# Substitutions in a nanobody designed against a THUMP-like domain

The target is a THUMP-like domain-containing protein from Propionibacteriaceae.

Target sequence: MAAPQAFVYEPDGAVVRAGLTDELARLLRADRLDAHAAYLTAPHHLPTPFAEAFAVSEVLPFDEKALRAWVRERGVGTLEIKKRGLDVDPAALRRRLKPKGRAAATLILTPSPSGALALVCSRA

Starting nanobody, numbered sequentially along the chain: QVQLVESGGGLVRTGGSLRLSCAASGSTKYIIYRKWYRQAPGLQREWIATISTTGHLDYASSVEGRFTGSRENEETVYLYLNNLEPEDTAVYYCEVFNSREEAFYWGQGTQVTVSS

Backbone model:
């Protein structure tokens, strides 16, 4: 496992269902973000058909007040929320964050050893 | 542990320019982005720019078009402040998140004062 690095990979659903996430991690020279969630992280971008890659630009605690403040501060209006390994309804959370600005952003929600995180990302 | 030193502040006239510097040392391996904030007396700090190690640049609407961030190298980033106005008067801070430690670090700040 590793703390979030410059890139995060979301393995294809078929890879996860086949139990091949650790195999993919070895091919990418990447590490899991958490033991139970299928997100991988690495300092490098290695394109692959088996995962979608995201460049990380900020790391936030998964705290709704902090996220709402961040959404307001950055003027986010188009907000994509991805998650694995957390009991969160992304659509309901998005509505509670009230994204009303002009900017677009993607959040990846993931557990970590220190608690749940929200990763501000863009597709690599 | 990361140490940050902001520098490059000073007194300038309205319309003037400055280059701020953020130099990081220590355990810098897991720094994946830096932010610039500013804080005027009696106000809450205000985010003004984010510069990621992957080249992502983002600016607050209040400074977009006037301020430009850049990376010099792994240790140092710059913020170019152009067309400065008295409302830009503040202490400017560089903040980093160390992903391994899950901790934030910032320096003592650098004062920018814009006179009429």

All structures and outcomes here were computed, so they reflect predictions about the interface rather than measured affinities.

## Step 1: Thr54Met

Thr54Met, in the nanobody's CDR2, made predicted binding much weaker. The threonine had rested against the target's Phe7 and Ala55, whereas the methionine variant could not be placed reliably on the target. Methionine is longer and has no hydroxyl, so it may have needed more room than this site offered. The starting design remained the running best.

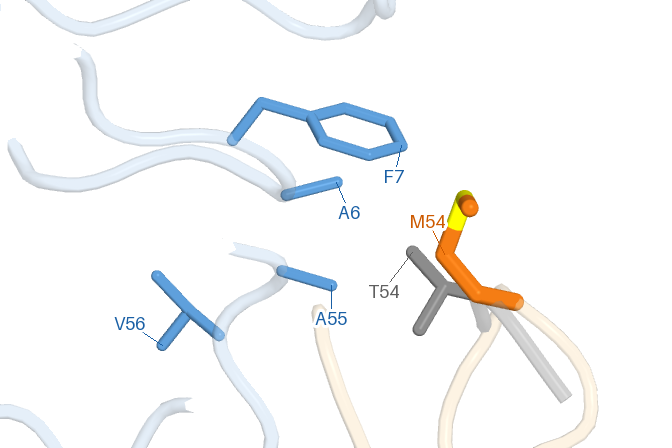
Thr54Met overlaid on the earlier pose near target Ala6, Phe7, Ala55 and Val56, with the old side chain gray, the new one orange and target residues blue. Here and below, any dashes link polar atoms that lie close in one sampled model; only those that persist from model to model count as bonds in the text.

## Step 2: Ile32Glu and Glu102Ser

With Ile32Glu in CDR1 and Glu102Ser in CDR3, predicted binding was far weaker. Ile32 had packed against the target's Gln5, Ala6 and Val56, and Glu102 had hydrogen-bonded to target Ser114. No dependable pose emerged for the variant. A charge in a largely nonpolar patch could be costly, and serine might not reach as far as glutamate, but the two effects could not be separated.

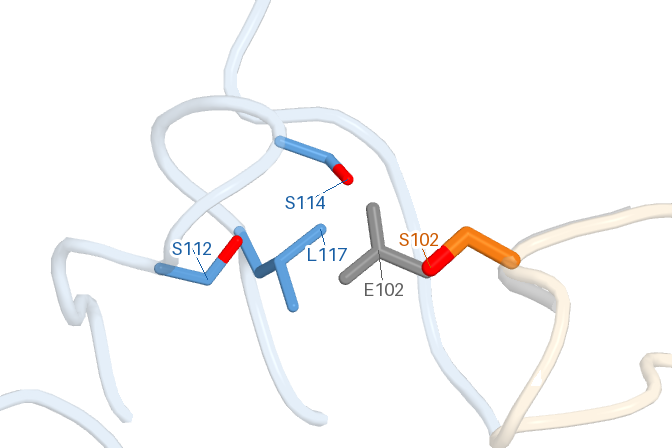
Glu102Ser overlaid on the earlier pose, with target Ser112, Ser114 and Leu117.

## Step 3: Tyr33Ser and Thr53Ile

Pairing Tyr33Ser in CDR1 with Thr53Ile in CDR2 also weakened predicted binding greatly. Tyr33 had lain along the target strand from Ser57 to Val59, hydrogen-bonding to the backbone of Val59, while Thr53 only grazed target Ala6. The variant's placement was uncertain. Loss of the aromatic ring or added bulk at position 53 might have been responsible.

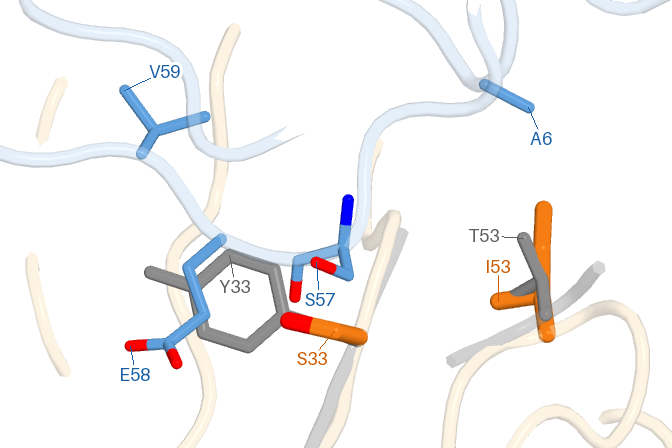
Tyr33Ser and Thr53Ile overlaid on the earlier pose, with target Ala6, Ser57, Glu58 and Val59.

## Step 4: Ile32Phe and His56Leu

Predicted binding fell sharply with Ile32Phe and the CDR2 substitution His56Leu. The isoleucine had contacted target Gln5, Ala6 and Val56, and the histidine had leaned on target Ser57. Neither replacement could be located with confidence. Phenylalanine kept position 32 nonpolar, but its broad, rigid ring may have fitted poorly; the leucine's share was unknown.

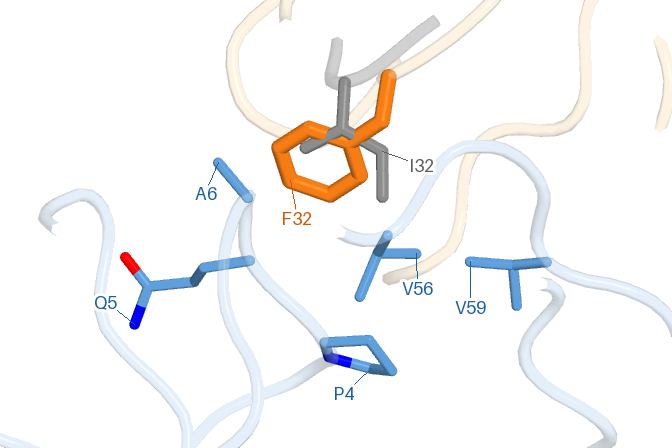
Ile32Phe with target Pro4, Gln5, Ala6, Val56 and Val59.

## Step 5: Tyr33Ser and Thr54Ser

Tyr33Ser together with Thr54Ser gave much weaker predicted binding. Both shrank side chains that touched the target, Tyr33 along Ser57 to Val59 and Thr54 at Phe7 and Ala55. No trustworthy pose resulted. In this background, the pair may have removed too much packing surface. The starting design was still the running best.

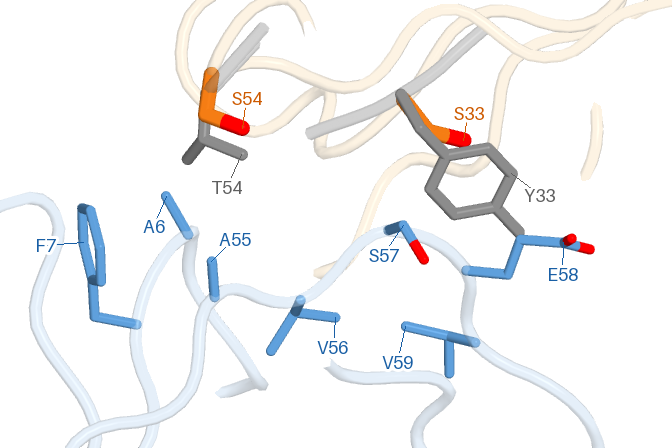
Tyr33Ser and Thr54Ser overlaid on the earlier pose, with target Ala6, Phe7 and Ala55 through Val59.

## Step 6: Ser52Ala

Ser52Ala, in CDR2, made predicted binding stronger and was carried forward. Alanine packed against target Ser57 just as serine had, while the nanobody's Lys35 lost its packing on target Glu58. These contacts did not explain the gain. One possibility is that the serine hydroxyl had been partly buried without a partner, a cost that alanine avoids.

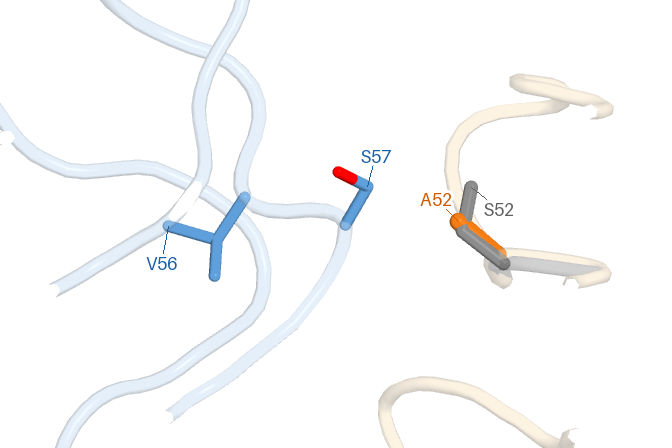
Ser52Ala beside target Val56 and Ser57.

## Step 7: Thr50Leu and Ser99Tyr

Adding Thr50Leu in CDR2 and Ser99Tyr in CDR3 left predicted binding far weaker than in the running best. Thr50 had only brushed target Ser57, Glu58 and Arg74. Ser99 had packed on target Pro4 and hydrogen-bonded to its backbone. The variant had no convincing pose. Both replacements were larger, and leucine would have brought a nonpolar group near charged residues, so crowding or mismatched polarity was plausible.

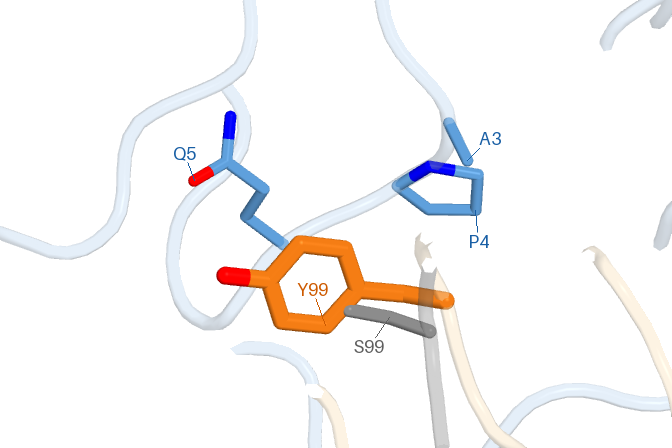
Ser99Tyr with target Ala3, Pro4 and Gln5.

## Step 8: Ile32Phe and Ser99Leu

A large drop in predicted binding followed Ile32Phe with Ser99Leu. Ile32 had been touching target Gln5 and Val56, and leucine removed the hydroxyl from a residue bonded to the backbone of target Pro4. The new complex could not be modelled confidently. Phenylalanine at position 32 had again accompanied a loss, which cast suspicion on it without isolating it.

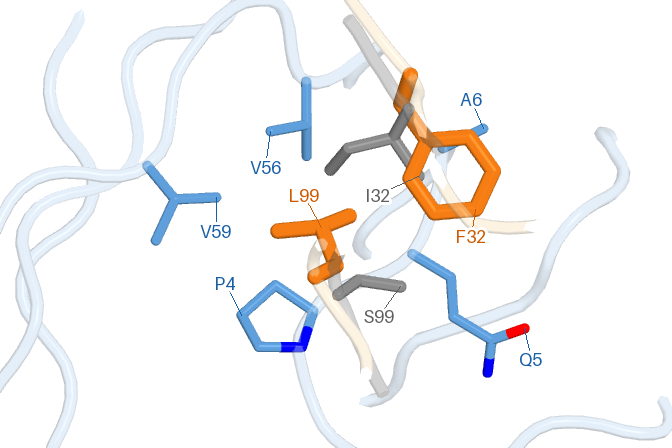
Ile32Phe and Ser99Leu with target Pro4, Gln5, Ala6, Val56 and Val59.

## Step 9: Thr54Ser and Glu102Tyr

Thr54Ser with Glu102Tyr made predicted binding much stronger, and both joined Ala52 in the running best. Ser54 kept the threonine's packing on target Ala6, Phe7 and Ala55 and added a hydrogen bond to the backbone of Val56. Glu102 had touched target Ala3 and bonded to Ser114. Tyr102 instead spread across Pro61 and Ser114 to Leu117, hydrogen-bonding to the backbone of Ala116.

Elsewhere, Ile32 gained contact with target Pro4 and Val59, the nanobody's Tyr37 bonded to target Glu73, and Ser99 lost its bond to Pro4. Tyrosine can cover nonpolar surface while bonding to an exposed backbone, and serine may have let CDR2 sit closer. Either or both could have produced the gain.

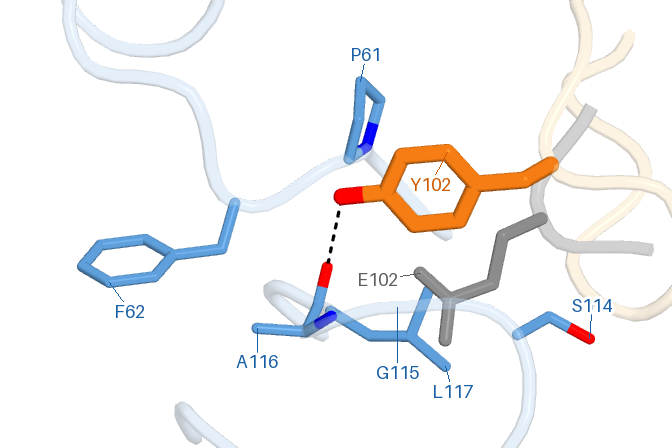
Glu102Tyr, with the old binder overlaid on the new pose, beside target Pro61, Phe62 and Ser114 through Leu117.

## Step 10: Phe97Trp and Phe104Gly

The CDR3 substitutions Phe97Trp and Phe104Gly weakened predicted binding severely. Phe97 had packed on target Val59, Leu60, Pro61 and Leu117, but tryptophan only skimmed Val59. Phe104 had covered Pro61, whereas glycine made no lasting contact. Ile32 also lost Val59, and Tyr37 lost Glu73. Renewed contacts with target Pro4, Gln5 and Ala6 did not compensate, suggesting that the hydrophobic patch around Pro61 mattered more.

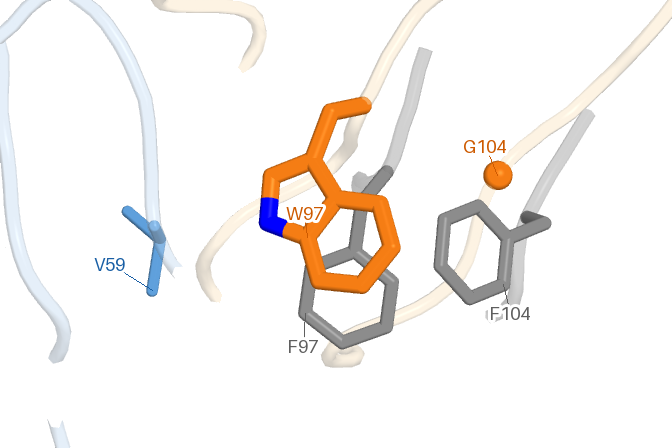
Phe97Trp and Phe104Gly, with the old binder overlaid on the new pose, near target Val59.

## Step 11: Ile32Leu

Ile32Leu alone was enough to make predicted binding far weaker. Isoleucine had reached target Pro4, Gln5, Val56 and Val59; leucine kept Pro4 and Gln5 but lost both valines. Ser54 also drew away from target Ala6 and Ala55, and Tyr102 from Ala116, although the backbone of Ser99 gained a bond to Ser114. Because these side chains are isomers, the result pointed to shape: branching next to the backbone apparently suited this site.

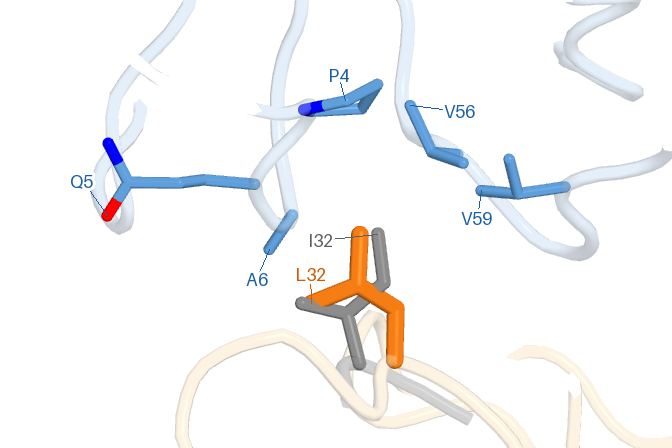
Ile32Leu with target Pro4, Gln5, Ala6, Val56 and Val59.

## Step 12: Tyr33Ser and Ser99Val

Predicted binding was essentially unchanged by Tyr33Ser with Ser99Val, and neither was kept. Ser33 gave up the tyrosine's strand packing and its bond to target Val59, bonding instead to the backbone of Ser57. Val99 retained the serine's contact with target Leu117 and added Val59. Hydrogen bonds from Tyr37 to target Glu73 and from Thr50 to target Arg74 disappeared. Gains and losses may have balanced, and the ring at position 33 appeared dispensable in this background.

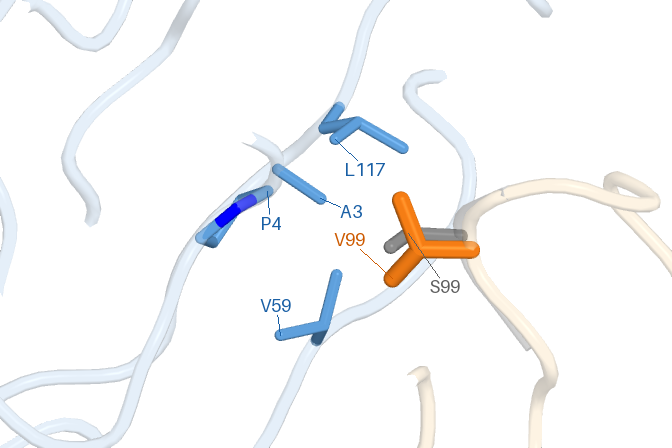
Ser99Val with target Ala3, Pro4, Val59 and Leu117.

## Step 13: Tyr33Ser and His56Ile

Combining Tyr33Ser with His56Ile strengthened predicted binding, and both entered the running best. Ser33 again traded the tyrosine's contacts for a bond to the backbone of target Ser57. Ile56 packed on Ser57, as histidine had, and also reached target Ala55. The gain came although Ile32 lost target Pro4 and Tyr37 lost Glu73.

Comparison with the previous step suggested a useful nonpolar contact from Ile56, but position 99 differed too. Ser33 had accompanied large losses in the starting design, so its tolerance here may have depended on substitutions acquired since.

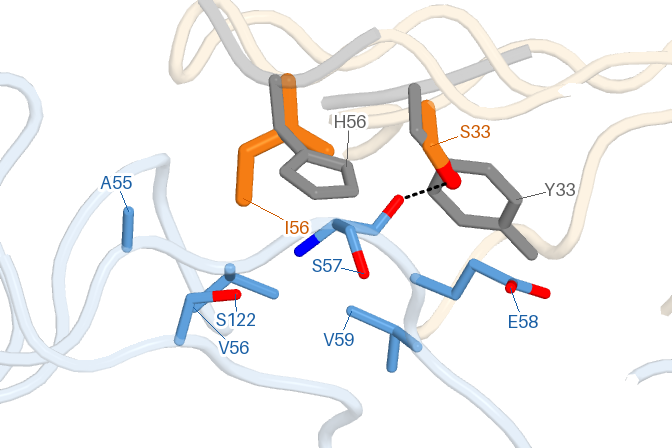
Tyr33Ser and His56Ile with target Ala55 through Val59 and Ser122.

## Step 14: Ser54Ile and Ser99Tyr

Ser54Ile with Ser99Tyr resulted in weaker predicted binding. Ile54 still packed on target Ala6 and Ala55 but lacked the serine's bond to the backbone of Val56, and neighboring Ile56 lost Ala55. Tyr99 added target Ala3, Pro4 and Val59 to the serine's Leu117 contact and bonded to the Pro4 backbone. The bonds to target Glu73 and Arg74 also returned. The disturbance in CDR2 may have outweighed these additions, though the tyrosine could have carried a cost of its own.

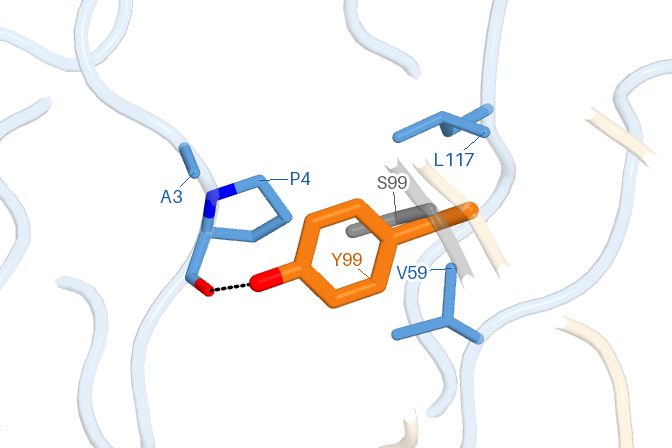
Ser99Tyr with target Ala3, Pro4, Val59 and Leu117.

## Step 15: Ile32Val and Arg100Ile

Ile32Val and the CDR3 substitution Arg100Ile left predicted binding about level, so the running best stood. Val32 held target Gln5 and Val59 but no longer reached Val56. Ile100 kept the backbone hydrogen bond to target Ser114, which needs no particular side chain, and added packing on Ala3. Tyr102 lost its packing on Ala116. Valine branches as isoleucine does, which may explain why it was tolerated here when leucine had not been.

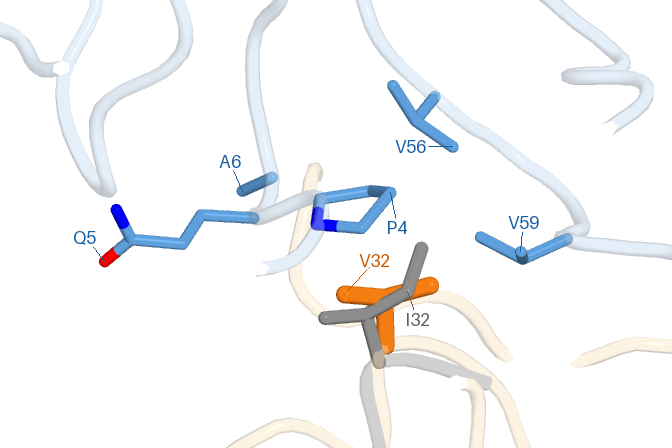
Ile32Val with target Pro4, Gln5, Ala6, Val56 and Val59.

## Step 16: Lys35His and Thr50Tyr

Predicted binding became much weaker with Lys35His in CDR1 and Thr50Tyr. Both original residues had packed on target Glu58, and Lys35 had formed a salt bridge with it despite the like charge of nearby target Arg74. The variant found no reliable pose. Histidine is shorter and mostly uncharged, so it probably could not replace the salt bridge, while tyrosine may have crowded the same site.

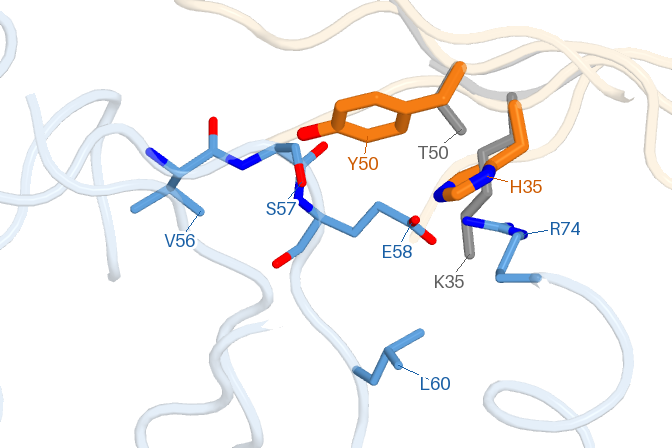
Thr50Tyr and Lys35His overlaid on the earlier pose, with target Val56, Ser57, Glu58, Leu60 and Arg74.

## Step 17: Ile56Lys and Ser99Val

Ile56Lys with Ser99Val made predicted binding weaker, and the pair was discarded. Lys56 kept contact with target Ser57 but lost Ala55. Val99 extended the serine's Leu117 contact to target Ala3, Pro4 and Val59, and its backbone bonded to Ser114. Since Val99 had earlier appeared in a neutral pair, the likelier cause was replacing a compact nonpolar group at position 56 with a flexible, charged one.

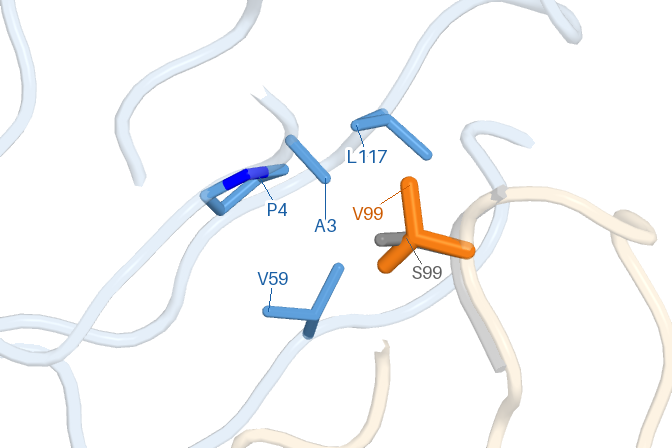
Ser99Val with target Ala3, Pro4, Val59 and Leu117.

## What the predictions favor for this target

The best design overall came from step 13 and carried Tyr33Ser, Ser52Ala, Thr54Ser, His56Ile and Glu102Tyr. Its modelled interface was confident, and its predicted binding was much stronger than that of the starting nanobody.

Final sequence: QVQLVESGGGLVRTGGSLRLSCAASGSTKYIISRKWYRQAPGLQREWIATIATSGILDYASSVEGRFTGSRENEETVYLYLNNLEPEDTAVYYCEVFNSREYAFYWGQGTQVTVSS

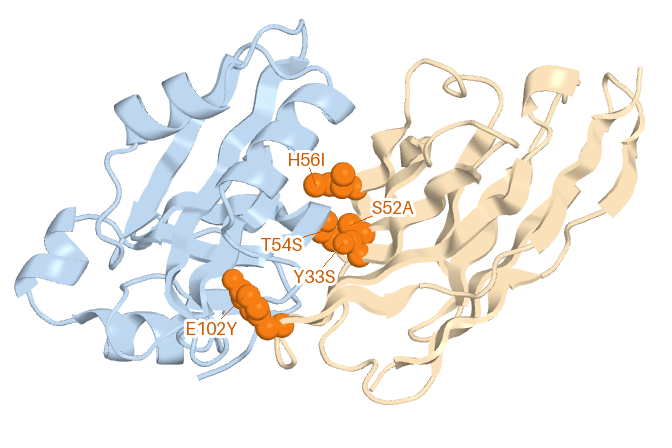
The final complex, with the target pale blue, the nanobody pale orange and side chains that differ from the start as orange spheres.

Along the target strand from Ala55 to Val59, the predictions favored compact side chains. Serines at nanobody positions 33 and 54 bonded to the target's backbone, while Ala52 and Ile56 supplied nonpolar packing. Position 32 suited isoleucine, with valine tolerated in one pairing. Of the retained substitutions, only Ser52Ala was tested alone.

Around target Pro61 and Leu117, the predictions favored aromatic residues: Phe97 and Phe104 for packing, and Tyr102 for both packing and a bond to the Ala116 backbone. The backbone at nanobody position 100 held target Ser114. Lys35 supplied the positive charge for target Glu58, with the small Thr50 alongside, and framework Trp47 rested on the helix at Glu73 and Arg74.

The clearest substitutions to avoid, each tested alone, were leucine at position 32 and methionine at 54. Paired substitutions also cautioned against a ring or charge at 32, bulk at 50, isoleucine at 54, lysine at 56, and replacing Lys35 or the CDR3 phenylalanines. Variants with extra contacts at position 99 never improved predicted binding, suggesting that fit along the strand and over the hydrophobic patch counted for more than added contact alone.